Substitutions in a Minibinder for a WbuC-Family Cupin

The surface covered by the binder was a largely helical stretch near the target's C-terminus and a neighboring loop, offering aromatic, polar and acidic side chains. The target was a WbuC-family cupin fold metalloprotein, or possibly one domain of it, from unclassified Rhodospirillaceae. All structures and effects on binding were computed, not measured.

Target sequence: MRSSKVSLLDGTTCWQDTSAKSIGYFSRLDMTKIDQSLLAELERMAQETGENVRLSLHSGPTDDFHEMIICQHRNKIHPPKKHQQKAKSFHVMKGQMAVYAFSDDGLVQDAALLDGTHAHLYRVEQGVYHADFPVTDLVIHHESTLGPFLGDDDAIHAPWAKAFEGDMGLLTYRDQLIAQLPASETKT

Starting binder sequence: SKSDTLGKYYDKMSDEDRPLFYEMNKILVRIIVLEEKGAEKHAEEIKRLEAEADRLYDYLMSRQ

Predicted structure:
Amino acid sequence: MRSSKVSLLDGTTCWQDTSAKSIGYFSRLDMTKIDQSLLAELERMAQETGENVRLSLHSGPTDDFHEMIICQHRNKIHPPKKHQQKAKSFHVMKGQMAVYAFSDDGLVQDAALLDGTHAHLYRVEQGVYHADFPVTDLVIHHESTLGPFLGDDDAIHAPWAKAFEGDMGLLTYRDQLIAQLPASETKT
Amino acid sequence: SKSDTLGKYYDKMSDEDRPLFYEMNKILVRIIVLEEKGAEKHAEEIKRLEAEADRLYDYLMSRQ
């Protein structure tokens, strides 16, 4: 019987893409189970390196169906972007993450707090500007989308992100957006 | 950027000033969006918004 157990410490189960500057692994397995031990490995590696860590479940960037498990630091975030022909789903497995959808004019159209208990998953359609911002110090989330990965052409970055250039600009804007979440999203 | 400079003070910024900073950031976003649509076509509105953003920036910086 083939094993579905993946470990970042076992190169027979996954491989690291050393051609990228980010920390990214790909599963080698035909069936891949994401269990608590793998989540702990991702979290430990993110804590030890200070970097975001990704395990891709698909075999490579040219695959037609992409799934990634990402351990992300609160302050290792990206500005809003969109994909012209790719929908995307976000599913929180540990921690809390705020997800925002924007109009083409940079106005927030919708927002959700994904906490893994009251709200779990958020889907954006193709052509919608979106951002995912960790609320907790670390978040582990699953992303799924269409392939293939198109390199530099894979995303269109929001032009208004220029307003936030600098070490603190994007982080402060993220904090402002989180502060504006409606009470219905943040009640406990 | 104005947002980056003020952002260094955000953790200690008063509850009164934080909404003004957010308003300034929304104005900055609006300016960029108008520039992308056509800077010459929207020049008068951009000039007005730049003046408002500068006023908010100067006010907020004076309070930090």

The 64-residue binder met this surface mainly through its first two helices. Each variant was compared with the parent sequence, the best design up to that point. Substitutions always refer to the binder.

(1) Tyr22Trp/Asn25Gly altered the second helix, where Tyr22 lay against target Gln176, Leu177 and Gln180, and Asn25 touched Phe164 and Tyr173 and hydrogen-bonded to Gln176. The calculation strongly disfavored the pair, and the parent stayed. No reliable complex emerged to show why.

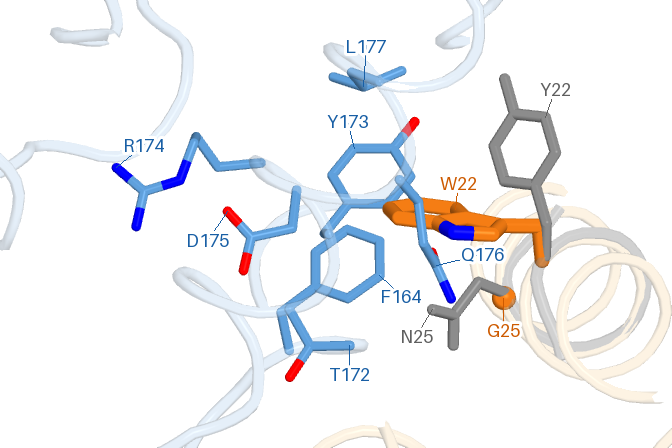
Tyr22Trp/Asn25Gly overlaid on the parent pose near target Phe164, Tyr173, Gln176 and Leu177, with old side chains gray, new ones orange and target residues blue. Dashes in these pictures mark polar contacts in a single prediction; the text goes by what most predictions agree on, which may be fewer bonds.

(2) Pro19Asp replaced a second-helix proline that had no steady target contact. Predicted affinity increased, and this became the parent sequence. Asp19 only grazed target Gln180, while binder Asn25 lost its contact with Tyr173. The contacts explained little; removing proline may have suited the local helical backbone.

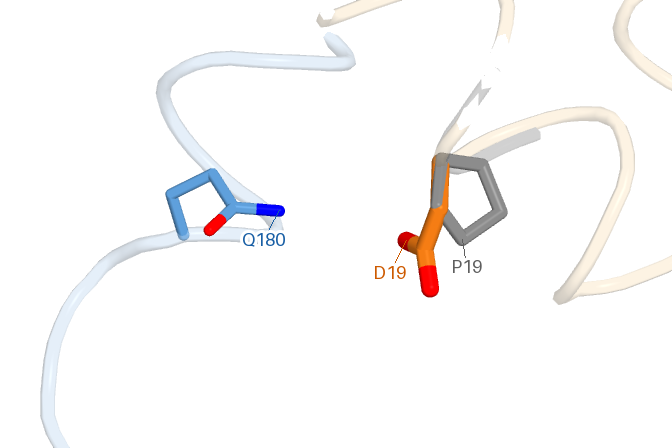
Pro19Asp beside target Gln180.

(3) Asp19Glu/Lys26Gly lengthened the acid near target Gln180 and removed a second-helix lysine with no regular partner. The variant came out far behind in the prediction and was dropped. The binder docked differently, with Glu19 making no steady contact and Gly26 brushing Gln176 and Gln180. Glycine may have loosened the helix, but its effect was not isolated.

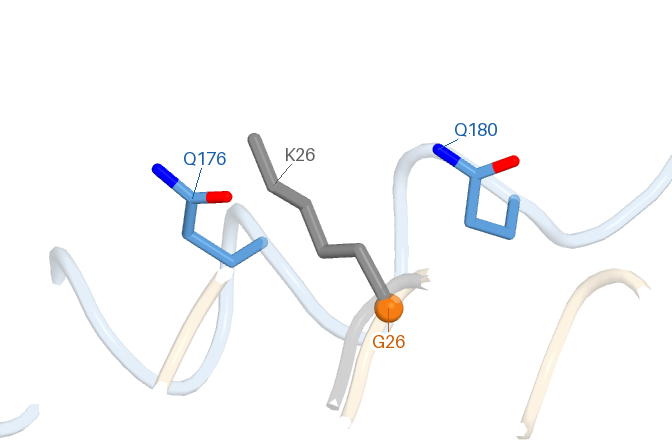
Lys26Gly near target Gln176 and Gln180, with the parent overlaid on the variant's pose.

(4) Tyr10Phe removed the hydroxyl from a first-helix ring resting against target Thr172, Asp175 and Gln176. This was predicted to be severely damaging and was not kept. In an altered pose, Phe10 met Trp160, Ala163 and Phe164 instead. The hydroxyl plausibly suited the original polar patch, whereas a bare ring preferred nonpolar neighbors.

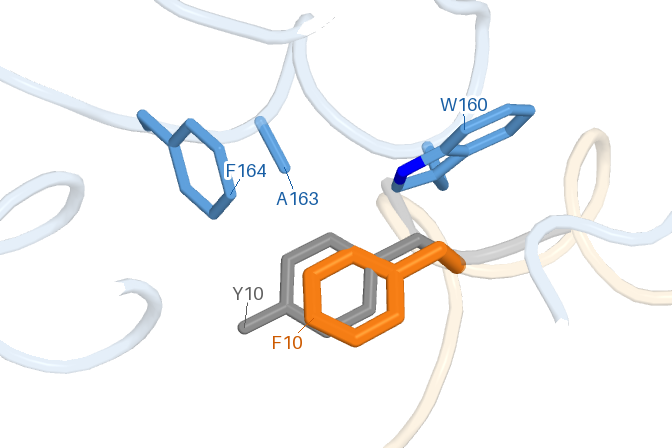
Tyr10Phe near target Trp160, Ala163 and Phe164, with the parent overlaid on the variant's pose.

(5) Tyr22Trp/Lys26Gln/Val29Thr changed three second-helix positions. Tyr22 touched target Gln176, Leu177 and Gln180, Lys26 had no steady contact, and Val29 touched Gly106, Trp160 and Phe164. The combination was favored by the calculation and became the parent. Trp22 added Tyr173 to the tyrosine's partners, Gln26 skimmed Leu107, and Thr29 retained only Trp160. Elsewhere, binder Ser1 gained side-by-side contact with Glu165, which Asp4 lost, and Asn25 lost Phe164. The broader indole ring may have covered its patch better, although no single substitution could be credited.

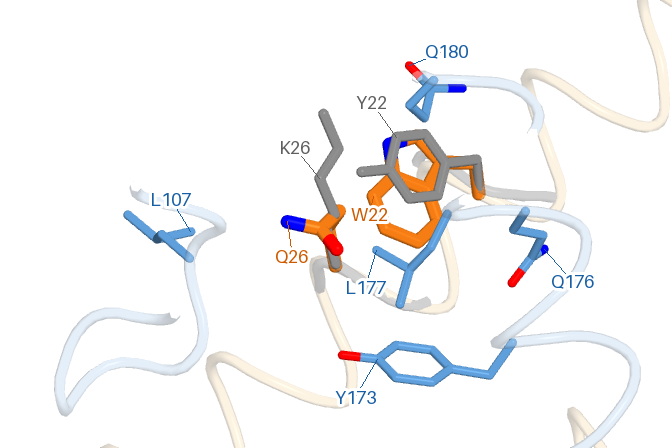
Tyr22Trp and Lys26Gln with target Leu107, Tyr173, Gln176, Leu177 and Gln180.

(6) Lys8Arg/Gln26Phe replaced a first-helix lysine lying against target Met168 and the glutamine at the edge of Leu107. Predicted affinity decreased sharply, leaving the parent in place. The binder could not be positioned reliably. Either bulkier side chain might have been hard to accommodate.

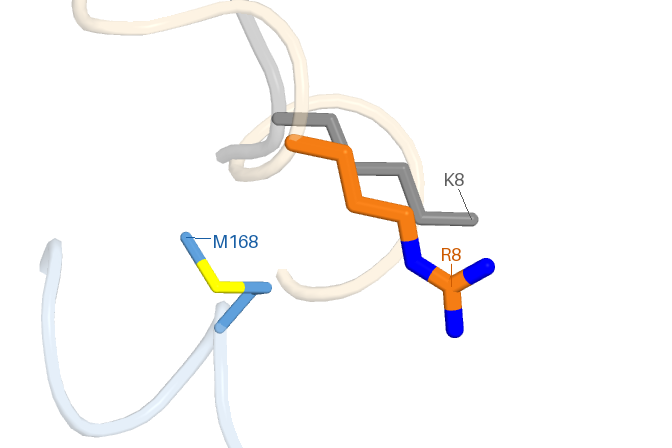
Lys8Arg beside target Met168.

(7) Ser3Asp/Gln26Thr/Ile32Lys involved both helices. Ser3 hydrogen-bonded to the backbone of target Ala163 and touched Phe164, Gln26 grazed Leu107, and Ile32 nestled among Pro159, Trp160, Lys162 and Ala163. The set was computed to be highly unfavorable and was discarded. No dependable pose was found. One plausible cause was the positive charge of Lys32 in a mostly nonpolar site beside Lys162.

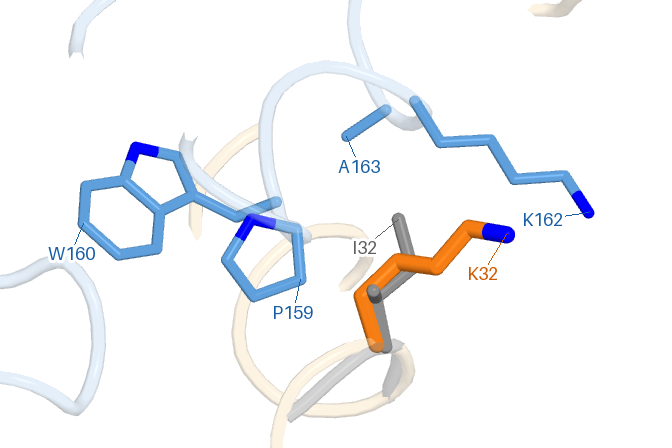
Ile32Lys overlaid on the parent pose among target Pro159, Trp160, Lys162 and Ala163.

(8) Asn25Gly/Glu44Ala removed the asparagine hydrogen-bonded to target Gln176 and a third-helix glutamate with no steady target contact. The variant came out ahead in the prediction and became the parent. Gly25 lightly touched Ala163, Ala44 stayed clear of the target, and binder Ser1 gained contact with Phe164. Glycine may have allowed a closer approach, or alanine may have stabilized its helix. This parent held both substitutions of variant 1, suggesting that their effect depended on the surrounding sequence.

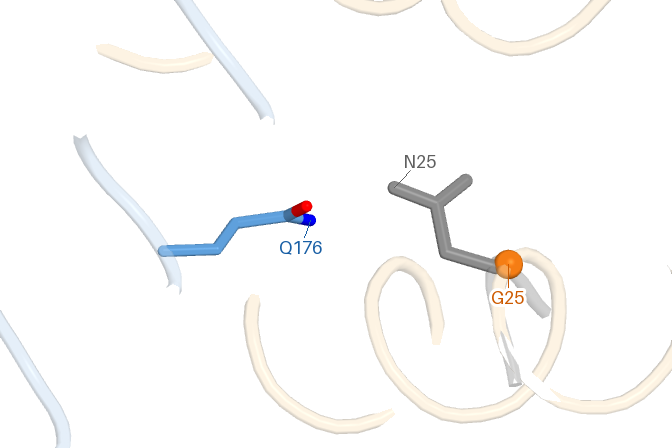
Asn25Gly near target Gln176.

(9) Ser1Lys/Val33Ile enlarged two residues. The terminal Ser1 touched target Phe164 and Glu165 and hydrogen-bonded to the latter's backbone, while Val33, in the second helix, rested against Asp105. The pair was strongly disfavored by the calculation and set aside. No credible complex formed; perhaps one or both sites lacked room.

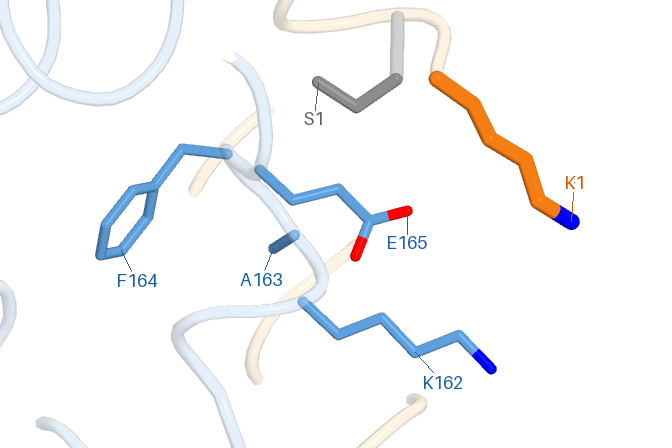
Ser1Lys overlaid on the parent pose near target Ala163, Phe164 and Glu165.

(10) Lys2Met/Trp22Tyr replaced a first-helix lysine without a steady partner and shrank the ring spanning target Tyr173, Gln176, Leu177 and Gln180. Predicted affinity fell steeply, and the parent stood. The pose became uncertain. Tyrosine had served in earlier parents, so either the interface had come to rely on tryptophan or Met2 was at fault.

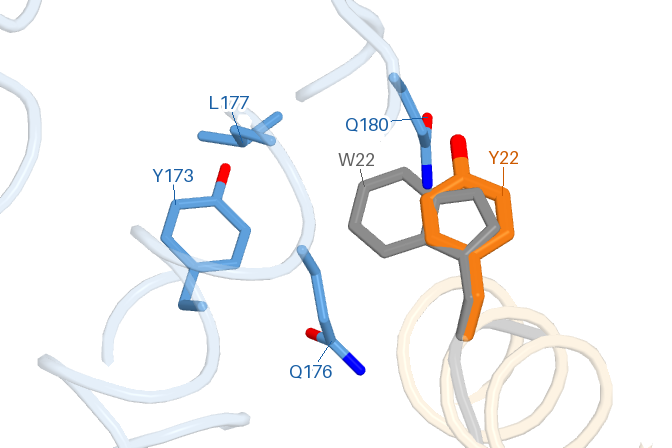
Trp22Tyr overlaid on the parent pose against target Tyr173, Gln176, Leu177 and Gln180.

(11) Trp22Met/Glu36Val/Lys37Asn changed that same tryptophan and two residues farther along its helix: Glu36, which touched target Pro159, and Lys37, which formed a salt bridge with Asp105. The variant was predicted to be very damaging and was rejected. It had no trustworthy pose. Losing the aromatic surface, the charge pair or both could have been responsible.

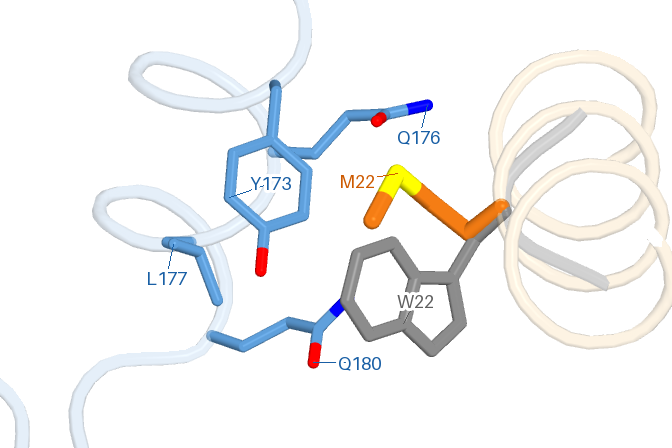
Trp22Met overlaid on the parent pose against target Tyr173, Gln176, Leu177 and Gln180.

(12) Tyr10Asn put a small amide in place of the ring against target Thr172, Asp175 and Gln176. It came out well behind in the prediction, by a large margin, and was not retained. With no reliable docking, polarity alone appeared insufficient; asparagine probably lacked the necessary reach and surface.

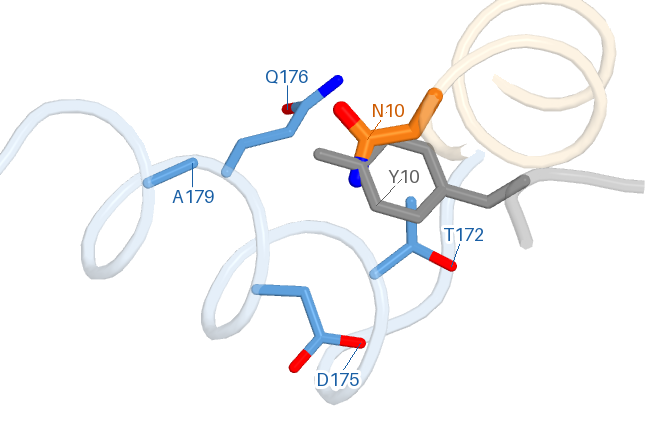
Tyr10Asn near target Thr172, Asp175, Gln176 and Ala179.

(13) Ser1Tyr/Trp22Thr/Val33Arg replaced the serine at target Phe164 and Glu165, the tryptophan over Tyr173 and its neighbors, and the valine at Asp105. The calculation heavily disfavored it, so the parent remained. No convincing complex was obtained. Threonine could hardly have covered the indole's footprint, and the two larger residues may have crowded their sites.

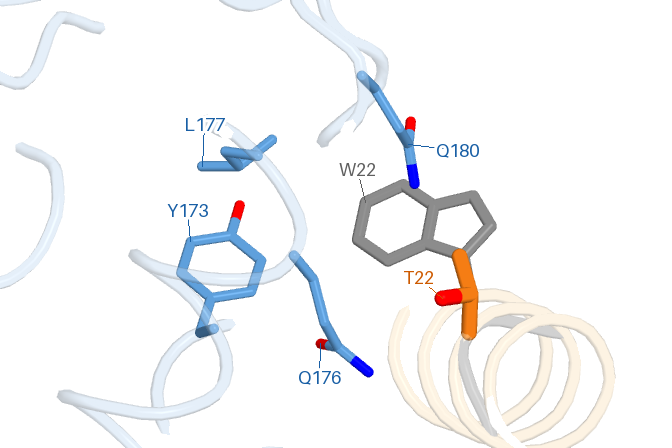
Trp22Thr overlaid on the parent pose against target Tyr173, Gln176, Leu177 and Gln180.

(14) Tyr10Phe was applied to the current parent, whose tyrosine still contacted target Thr172, Asp175 and Gln176. Predicted affinity decreased greatly, and tyrosine was kept. This time no pose was dependable. Together with variants 4 and 12, the result suggested that both ring and hydroxyl mattered.

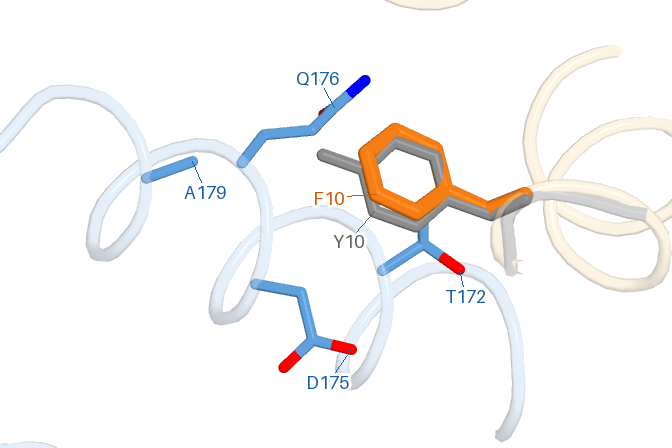
Tyr10Phe overlaid on the parent pose near target Thr172, Asp175, Gln176 and Ala179.

(15) Phe21Lys/Glu36Arg/Lys37Leu replaced the second-helix ring against target Thr172, the glutamate at Pro159 and the lysine paired with Asp105. The combination was computed to be markedly unfavorable and was abandoned. The binder found no clear placement. Leucine could not form the salt bridge, and Lys21 put charge where a nonpolar ring had been; either may have contributed.

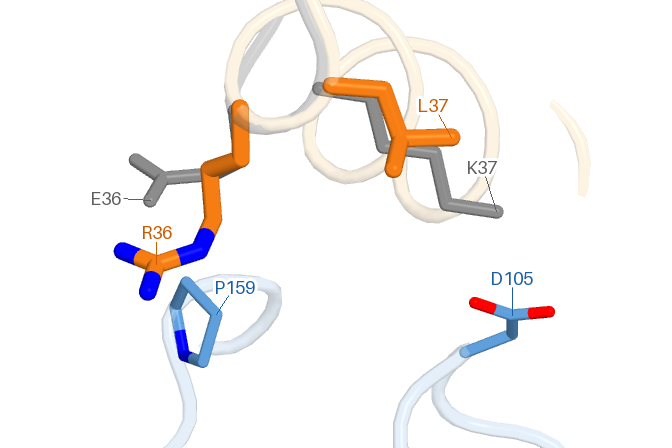
Glu36Arg and Lys37Leu overlaid on the parent pose near target Asp105 and Pro159.

(16) Gln26Ala/Glu36Met replaced the polar side chains near target Leu107 and Pro159 with nonpolar ones. The variant came out far behind in the prediction and was not adopted. No secure pose emerged, and the modest original contacts did not explain so large a loss.

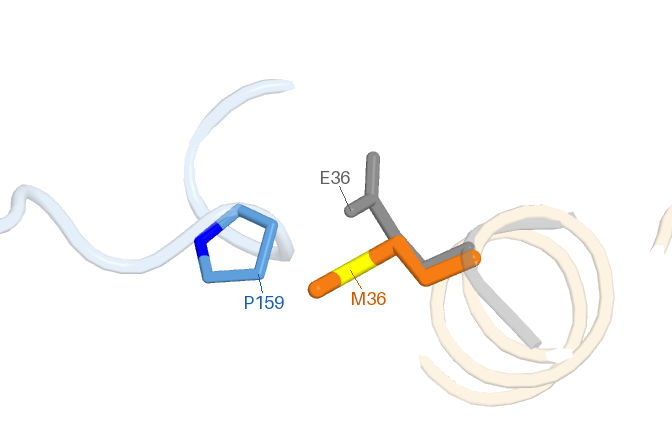
Glu36Met overlaid on the parent pose beside target Pro159.

The best design was variant 8, carrying Pro19Asp/Tyr22Trp/Asn25Gly/Lys26Gln/Val29Thr/Glu44Ala. It came out far ahead of the starting binder in the prediction, with a confidently modelled interface.

Final binder sequence: SKSDTLGKYYDKMSDEDRDLFWEMGQILTRIIVLEEKGAEKHAAEIKRLEAEADRLYDYLMSRQ

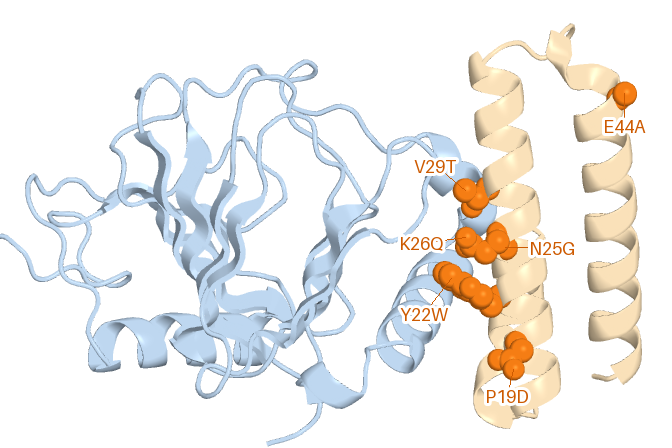
The final complex, with the target pale blue, the binder pale orange and side chains differing from the start as orange spheres.

The predictions favored two aromatic anchors on the binder: tyrosine at 10 against target Thr172, Asp175 and Gln176, and a broad ring, tryptophan in the best design, at 22 over Tyr173, Gln176, Leu177 and Gln180. Nonpolar Phe21, Leu28 and Ile32 covered target Thr172, Ala163 and the Pro159–Trp160 patch, respectively, with compact Thr29 against Trp160. Binder Ser1, Ser3 and Asp4 hydrogen-bonded to the target backbone between Ala163 and Gly169. At the other end, binder Glu36 met Pro159, while Val33 and positively charged Lys37 engaged Asp105. Aspartate was favored over proline at binder position 19.

The clearest thing to avoid, by these calculations, was losing the ring or hydroxyl of Tyr10. Variants that shrank Trp22, enlarged Ser1 or Val33, put charge at 21 or 32, or replaced Gln26, Glu36 or Lys37 were also disfavored, though these changes were only tested in combination.